# Design review: a helical minibinder for a Euthyneura F-box protein

## The starting design

The target was an F-box domain-containing protein from Euthyneura, possibly a single domain of it, and the binder was an 82-residue minibinder with three helices. Every structure and outcome described here came from computational prediction, and no binding was measured.

Target sequence: MAKSTRSWAEICEPWINKEDGSLYQRTCVAPAPSKDFLQIFITVDQIIFRIWRILPPTRADANQHPVEMKSNYTDFPDDDRMRGEIVRNLGEKELNYIDALIGGHIDYLNRLSRKVLLRIIFNLDLTSILKLSQVSKMFRELGSCDAVWSKIYMDHTTQPITHELLMLTDQQGWKEVFFMNRIQLQKFLHRQQEKTSKSNKKT

Starting binder sequence: MSLREQLEELLERRREDSRRLHEALERLGFSPELGALAERIEEAIKESKSEEALEDMEEIVEAYEKLVEAFEKVAEELEEAS

Here is the predicted structure of the unmutated complex.
Amino acid sequence: MAKSTRSWAEICEPWINKEDGSLYQRTCVAPAPSKDFLQIFITVDQIIFRIWRILPPTRADANQHPVEMKSNYTDFPDDDRMRGEIVRNLGEKELNYIDALIGGHIDYLNRLSRKVLLRIIFNLDLTSILKLSQVSKMFRELGSCDAVWSKIYMDHTTQPITHELLMLTDQQGWKEVFFMNRIQLQKFLHRQQEKTSKSNKKT
Amino acid sequence: MSLREQLEELLERRREDSRRLHEALERLGFSPELGALAERIEEAIKESKSEEALEDMEEIVEAYEKLVEAFEKVAEELEEAS
């Protein structure tokens, strides 16, 4: 209740997709038999559910626009039609997720959960992360994540992050660079520096 | 201690750790997606048939306990920031 003096828009800002303004977006194909294309799209103040109906091929005037339902946060709990369509097409778990998100008291779901998970992972030693990855697809994905490995690398190095290192990590990934031995790493960095020097000479 | 007793002890630790994790997740508002992790660990412990396999499972349970502690720590940090 008294945890934040920030507005909802300010709280959401780090999680807003800059291209479309969404706080949350999910697209999928409805279960058989319909196979309709579905989109849930949530902004800081609206919930939007779109359905592109898959029409039989014999319809020359195929629908170009989705069926669109919109609700604001205040009206959504009472919008039985929209809520029913979400459950029918996406399931009750999705509806519960949406209710929690617009209620503001849970912390931003999979994206916020991923940021919180990264904070949690940064409290774990590398050995624990590797052990958990043996039994969890989620930790296996996080254990291959460049954000995690760049943090691990930076925690274990005293050297500045050079342009040549960034080029190498862009090609190989931070995890692979972390496990390079010192001689191997110096060879790769030296070759990249020589390429840059030769390129500048030729221009 | 027998292999069966070691197995039952690991299951009890994991189940208590899962109760702690559930409480921390509720404080964070996080989905219980991590419940599948607890189920996989429990299944792996039950399938362990040697002392070597149980030693591996003990290491995994210890990692799970550290995960629970990390969740509790982050939950406390977020509550204190309010």
């Amino acid at each position: 209740m008294a945890k934040s003096t920030r507005s909802w828009a300010e709280i959401c800002e780090p999680w807003i997709n800059k291209e479309d303004g969404s706080l949350y977006q999910r697209t999928c194909v409805a279960p058989a038999p319909s196979k309709d294309f579905l989109q849930i799209f949530i902004t800081v103040d609206q919930i939007i559910f779109r359905i592109w109906r898959i029409l039989p091929p014999t319809r020359a005037d195929a629908n170009q626009h989705p069926v669109e339902m919109k609700s604001n946060y205040t009206d959504f709990p009472d919008d039985d039609r929209m809520r029913g369509e979400i459950v029918r097409n996406l399931g009750e778990k999705e509806l519960n997720y949406i209710d929690a998100l617009i209620g503001g008291h849970i912390d931003y779901l999979n994206r916020l959960s991923r940021k919180v998970l990264l904070r949690i992972i940064f409290n774990l030693d590398l050995t624990s992360i590797l052990k958990l990855s043996q039994v969890s697809k989620m930790f296996r994905e996080l254990g291959s994540c460049d954000a995690v490995w760049s943090k691990i690398y930076m925690d274990h190095t005293t050297q500045p992050i050079t342009h040549e290192l960034l080029m190498l990590t862009d090609q190989q990934g931070w995890k692979e660079v972390f496990f390079m031995n010192r001689i191997q790493l110096q060879k790769f960095l030296h070759r990249q520096q020589e390429k840059t020097s030769k390129s500048n000479k030729k221009t | 201690m027998s292999l069966r007793e070691q197995l039952e002890e690991l299951l009890e630790r994991r189940r208590e750790d899962s109760r702690r994790l559930h409480e921390a997740l509720e404080r964070l508002g996080f989905s219980p997606e991590l419940g599948a992790l607890a189920e996989r660990i429990e299944e792996a412990i039950k399938e362990s048939k040697s002392e070597e396999a149980l030693e591996d499972m003990e290491e995994i349970v210890e990692a799970y306990e550290k995960l629970v502690e990390a969740f509790e720590k982050v939950a406390e940090e977020l509550e204190e920031a309010s």

Helix 3 of the binder made most of the initial contacts. Its I60, A63, L67, A70, F71 and V74 covered a largely hydrophobic target surface that included I120, L124, L132, V135 and F139. Around that surface, binder E59, K66 and E77 formed salt bridges with target K131, D125 and R119, respectively, and binder K73 hydrogen-bonded to target N123. From helix 2, L37 and I41 leaned on target V135, while L34, in the preceding loop, touched target M138.

Each step made substitutions in the parent sequence, meaning the best design up to that point, and was compared with it.

## Helix 3 and the loop

Step 1 combined F30Y with K73I. Binder F30, in the loop, had no consistent contact with the target, while K73 in helix 3 hydrogen-bonded to target N123. For this variant, binding probably deteriorated, and the parent was kept. No reliable pose emerged, so the new contacts could not be read. Isoleucine cannot supply lysine's hydrogen bond, which may have mattered, but the two substitutions could not be separated.

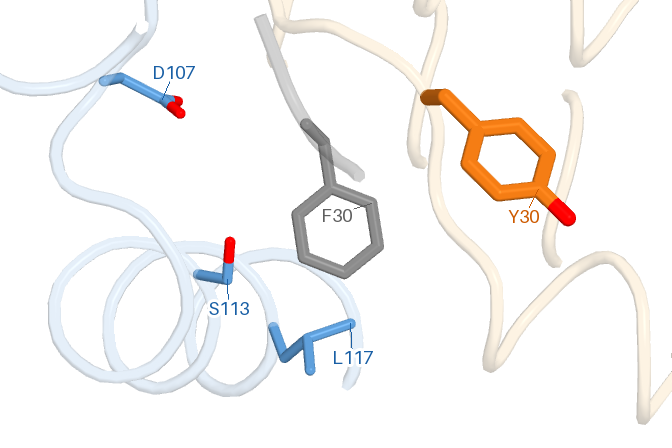
F30Y, overlaid on the earlier pose near target D107, S113 and L117, with the old side chain gray, the new one orange and target residues blue. Only one of the repeated predictions is pictured each time, with dashes for its possible hydrogen bonds; the discussion ignores those that don't recur across predictions.

Step 2 placed E59L and A70L in helix 3. E59 had lain along target K131 and formed a salt bridge with it, and A70 had rested on target I120. The complex was predicted to form less readily, and the variant was dropped. Again the placement of the binder was uncertain. Losing the charge pair, crowding a spot that fitted alanine, or both could have been responsible.

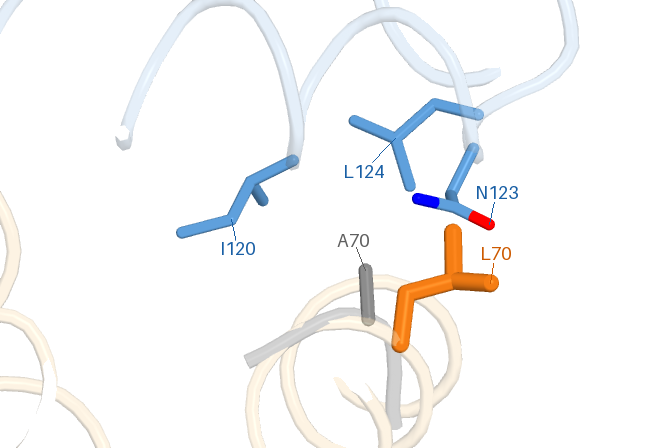
A70L, overlaid on the earlier pose beside target I120, N123 and L124.

Step 3 made D56N alone, at a helix 3 position that had no persistent target contact. With it in place, the binder outperformed the parent sequence in the prediction and replaced it. N56 hydrogen-bonded to target K131 and Q134, and binder I60 gained contact with Q134 too. An amide can both donate and accept hydrogen bonds, which plausibly suited this polar edge in this pose.

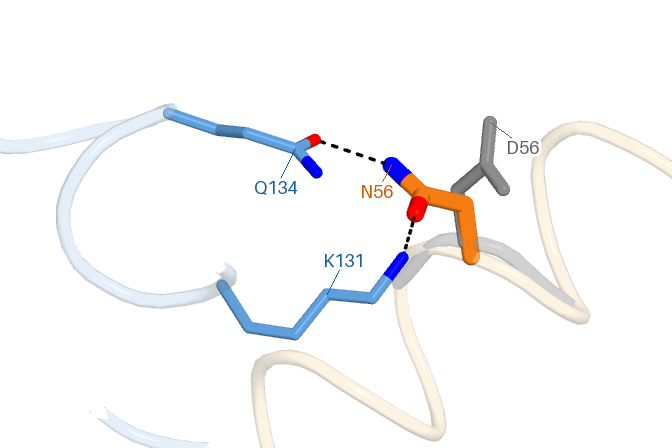
D56N with target K131 and Q134, the old binder overlaid on the new pose.

## The loop and the start of helix 2

Step 4 changed adjacent loop residues with E33G and L34P. Neither old residue engaged the target consistently in the current parent. Binding probably improved, and both substitutions were carried forward. The binder shifted, with the G33 backbone hydrogen-bonding to target Y108 and P34 settling against target W8, I11 and W15. Binder A36 also met target H105 and formed a main-chain hydrogen bond with target I106. Glycine permits unusual backbone angles and proline restricts them, so together they may have shaped the loop to fit the target.

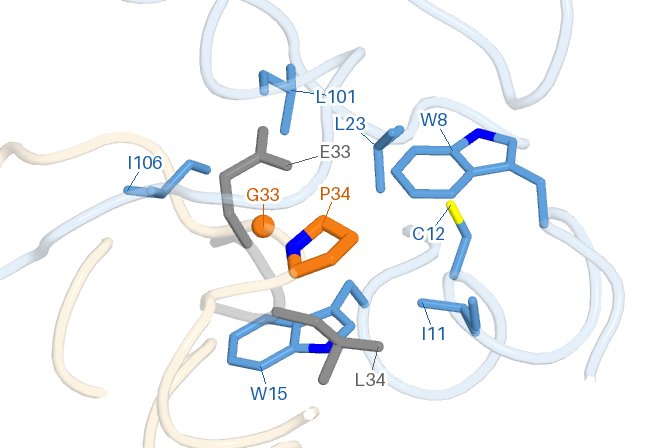
L34P and E33G near target W8, I11, W15 and I106, the old binder overlaid on the new pose.

Step 5 tried S31F and P34I in the same loop. S31 had touched target Y24, with a backbone hydrogen bond to target Y97, and P34 had contacted target W8, I11 and W15. The modelled complex formed less readily, so the parent stood. In a shifted pose, F31 reached target W8, I11 and G104 and hydrogen-bonded through its backbone to target Y108, while I34 moved to target H105. Binder A36 lost its contacts with target H105 and I106. Larger hydrophobic side chains apparently did not make up for a disturbed loop shape.

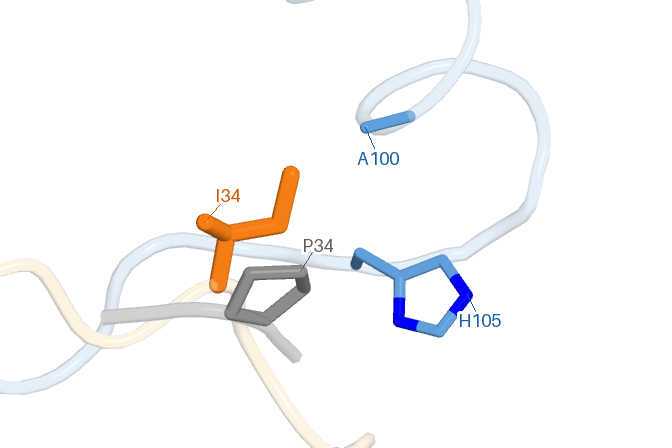
P34I near target A100 and H105, the old binder overlaid on the new pose.

Step 6 introduced R40Y in helix 2, where the arginine lay against target V135 and close to the like charge of target R140. The variant was predicted to underperform the parent sequence and was set aside. Y40 still touched V135, but the binder moved, and its A36 again lost target H105 and I106. Any relief from charge repulsion may have been outweighed by a rigid ring fitting less well than a flexible chain.

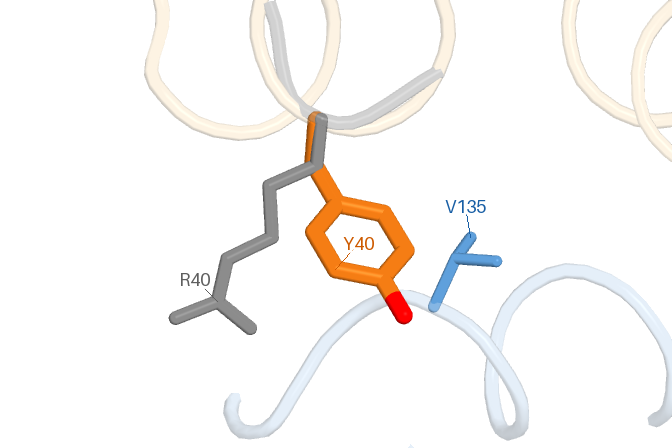
R40Y beside target V135, the old binder overlaid on the new pose.

Step 7 paired F30Y with N56D, a return to aspartate. Loop residue F30 had by then been touching target R111 and L112, and N56 had been hydrogen-bonding to target K131 and Q134. Predicted binding improved greatly, and this variant became the parent. Y30 lay against target Y108, and D56 formed a salt bridge with K131. In the new pose, binder S31 and G33 made main-chain hydrogen bonds with target I106, taking over from A36, and P34 rested on target A100. Closer backbone pairing and the added charge pair could both have helped, although this step did not divide the credit.

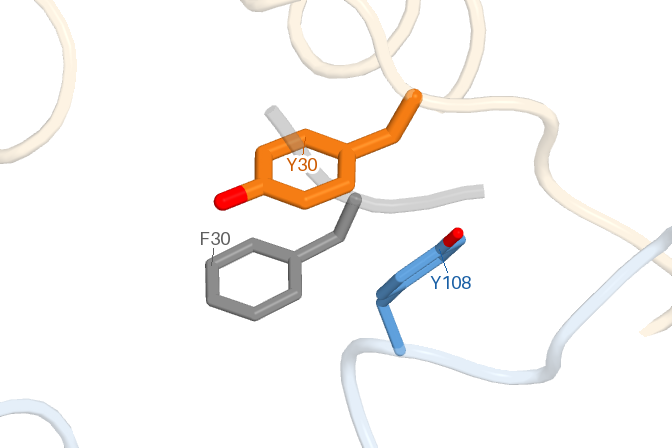
F30Y beside target Y108, the old binder overlaid on the new pose.

## Helix 2 and the surrounding contacts

Step 8 combined A36V in helix 2 with F71W in helix 3. The A36 backbone had hydrogen-bonded to target D107, and F71 had covered target I120. The complex was expected to form far less readily, and neither substitution was kept. V36 only grazed D107, while W71 touched target L112 as well as I120. The binder shifted, losing the loop's bonds to target I106 and the salt bridge from binder E39 to target K93. Extra bulk at either position may have pushed it out of register.

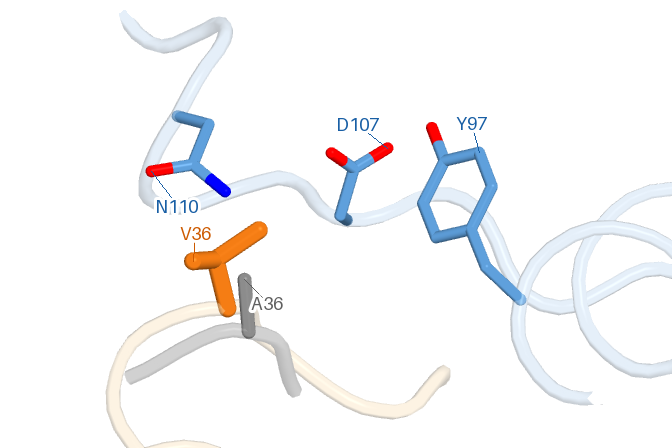
A36V near target Y97, D107 and N110.

Step 9 made L37I and D56N. L37 in helix 2 had contacted target V135, and D56 had paired with target K131. This binder fell far short of the parent sequence in the prediction and was discarded. I37 touched target L109, V135, S136 and F139, and N56 hydrogen-bonded to target K131 and Q134. However, the backbone bonds from binder S31 to target I106 and from binder A36 to target D107 disappeared. The wider hydrophobic contact seemingly could not offset these losses and the missing salt bridge.

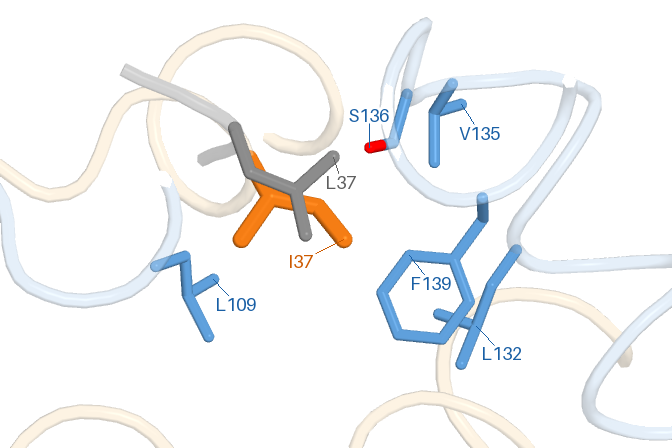
L37I among target L109, L132, V135, S136 and F139.

Step 10 tested Y30F with A70S. Y30 in the loop had rested on target Y108, and A70 in helix 3 on target I120. Binding probably deteriorated sharply, leaving the parent unchanged. F30 spread across target W15, Y108, R111 and L112, while S70 hydrogen-bonded to target N123 and the I120 backbone. The pose moved and the loop lost its pairing with target I106. The tyrosine hydroxyl might have helped to position the loop, but the serine was an alternative explanation.

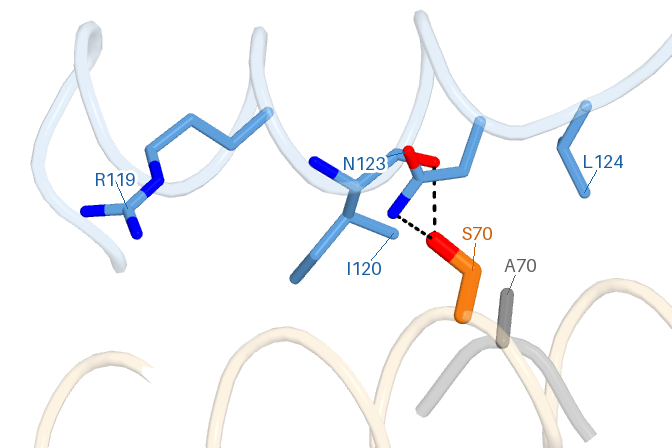
A70S near target R119, I120, N123 and L124.

Step 11 brought together L25I in helix 1 and E39K in helix 2. L25 had touched target Y108, and E39 had formed the salt bridge with target K93. The modelled complex formed less readily, and the parent was retained. I25 kept the Y108 contact, whereas K39 only brushed target G103 and H105. As the binder shifted, Y30 left Y108 and the bonds to target I106 were lost. Reversing the charge opposite K93 was a plausible cause, though it was not tested alone.

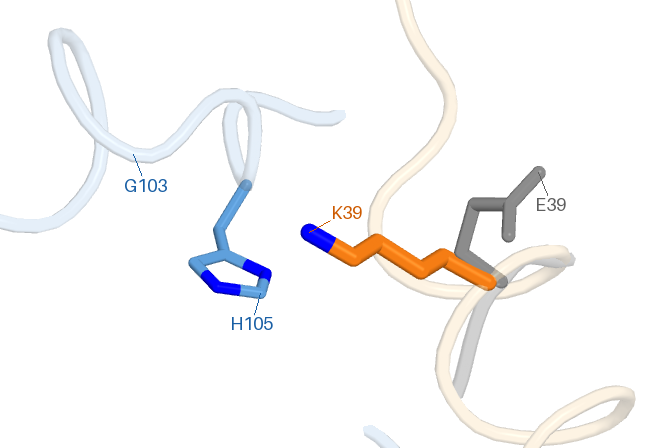
E39K near target G103 and H105, the old binder overlaid on the new pose.

Step 12 combined E43W with D56N. E43 in helix 2 had lain against target K93, and D56 had paired with target K131. The variant was predicted to underperform the parent sequence by a wide margin and was rejected. W43 met target S4, and N56 hydrogen-bonded to target K131 and Q134. The binder moved, again giving up the bonds to target I106 and the contact between its Y30 and target Y108. Each substitution removed an acid beside a target lysine, which may have weakened the predicted attraction.

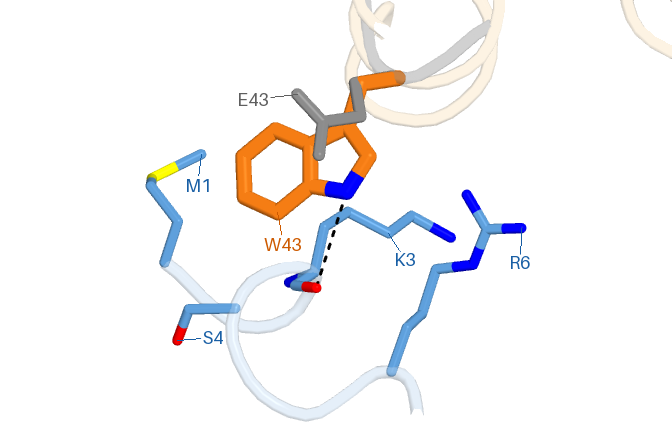
E43W near target M1, K3, S4 and R6, the old binder overlaid on the new pose.

## The loop and the edges of helix 3

Step 13 made Y30V and E80A. Y30 had contacted target Y108, while E80, near the end of helix 3, had no regular partner. Binding probably became much poorer, and the variant was dropped. V30 touched target W15 instead, A80 stayed clear of the target, and the loop lost its hold on target I106 and A100. Removing the aromatic ring seemed the likelier cause, although an indirect effect of E80A could not be excluded.

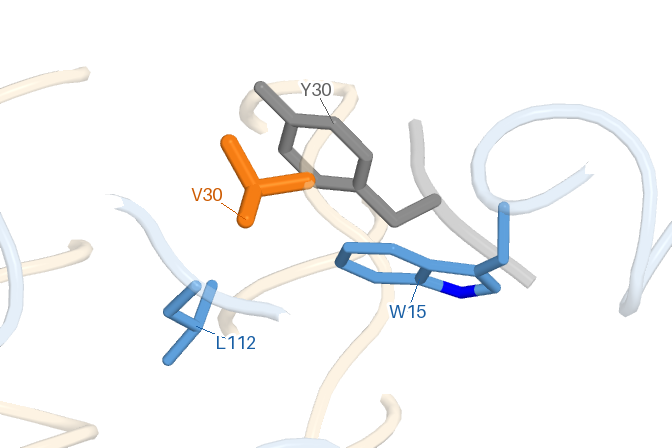
Y30V near target W15 and L112, the old binder overlaid on the new pose.

Step 14 examined A70S alone, replacing the methyl group that rested on target I120. The complex was predicted to form less readily, so alanine stayed. S70 added hydrogen bonds to target N123 and the I120 backbone, while binder E43 lost contact with target K93. Those bonds may not have repaid the cost of burying a hydroxyl and of serine's lower helix preference. The decline was smaller than in step 10, suggesting that Y30F had contributed there.

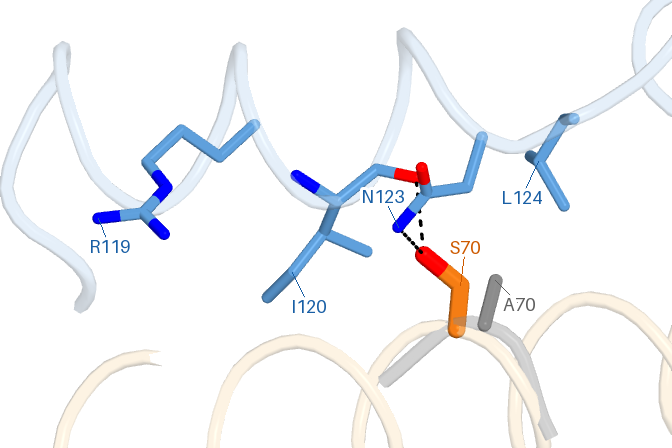
A70S alongside target R119, I120, N123 and L124.

Step 15 made D56N alone, at the aspartate that formed a salt bridge with target K131. In the prediction, this binder trailed the parent sequence by a large margin and was not kept. N56 hydrogen-bonded to target K131 and Q134, but the pose shifted, breaking the links from binder S31, A36 and E39 to target I106, D107 and K93, respectively. The same substitution had helped in step 3, so its effect apparently depended on the loop and the pose that came with it. It could also have accounted for much of the decline in steps 9 and 12.

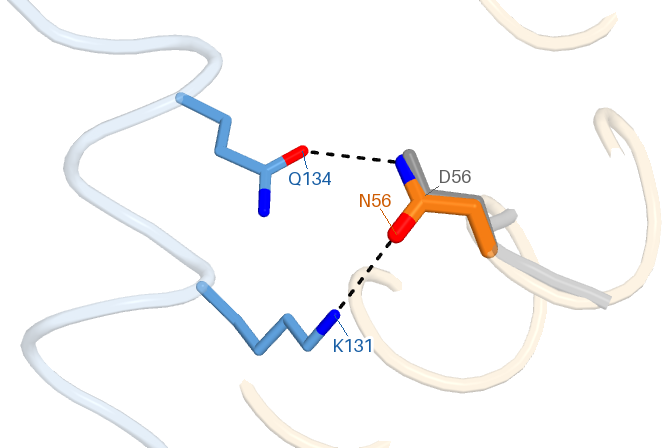
D56N with target K131 and Q134, the old binder overlaid on the new pose.

## The resulting design and the target's preferences

The best design overall came from step 7 and differed from the start by F30Y, E33G and L34P. Its predicted binding was far better, and its interface was modelled with confidence.

Final binder sequence: MSLREQLEELLERRREDSRRLHEALERLGYSPGPGALAERIEEAIKESKSEEALEDMEEIVEAYEKLVEAFEKVAEELEEAS

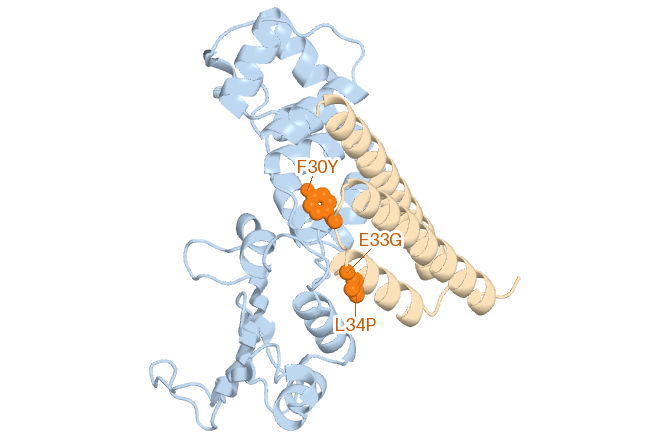
The whole final complex, with the target pale blue, the binder pale orange and the side chains that differ from the start shown as orange spheres.

The predictions favored a hydrophobic face over target I120, L132, V135 and F139, supplied by binder L37, I41, I60, A63, L67, A70, F71 and V74, with a small nonpolar side chain at position 70. Charged and polar partners bordered it: binder D56 and E59 for target K131, E39 for target K93, K66 for target D125, K73 for target N123 and E77 for target R119. Many of these positions were never varied alone, so their roles were inferred from the modelled contacts.

The predictions also favored a loop that paired its backbone with target I106, with tyrosine at binder position 30 against target Y108, a small residue at 31, glycine at 33 and proline at 34. With that loop, position 56 was best left as aspartate. Variants that added bulk at binder positions 31, 36, 40, 43, 70 or 71, or removed acids facing the target's lysines from the step 7 design, fared worse, though most carried a second substitution. New side-chain contacts were repeatedly a poor trade when they came with a loss of the loop's backbone hydrogen bonds.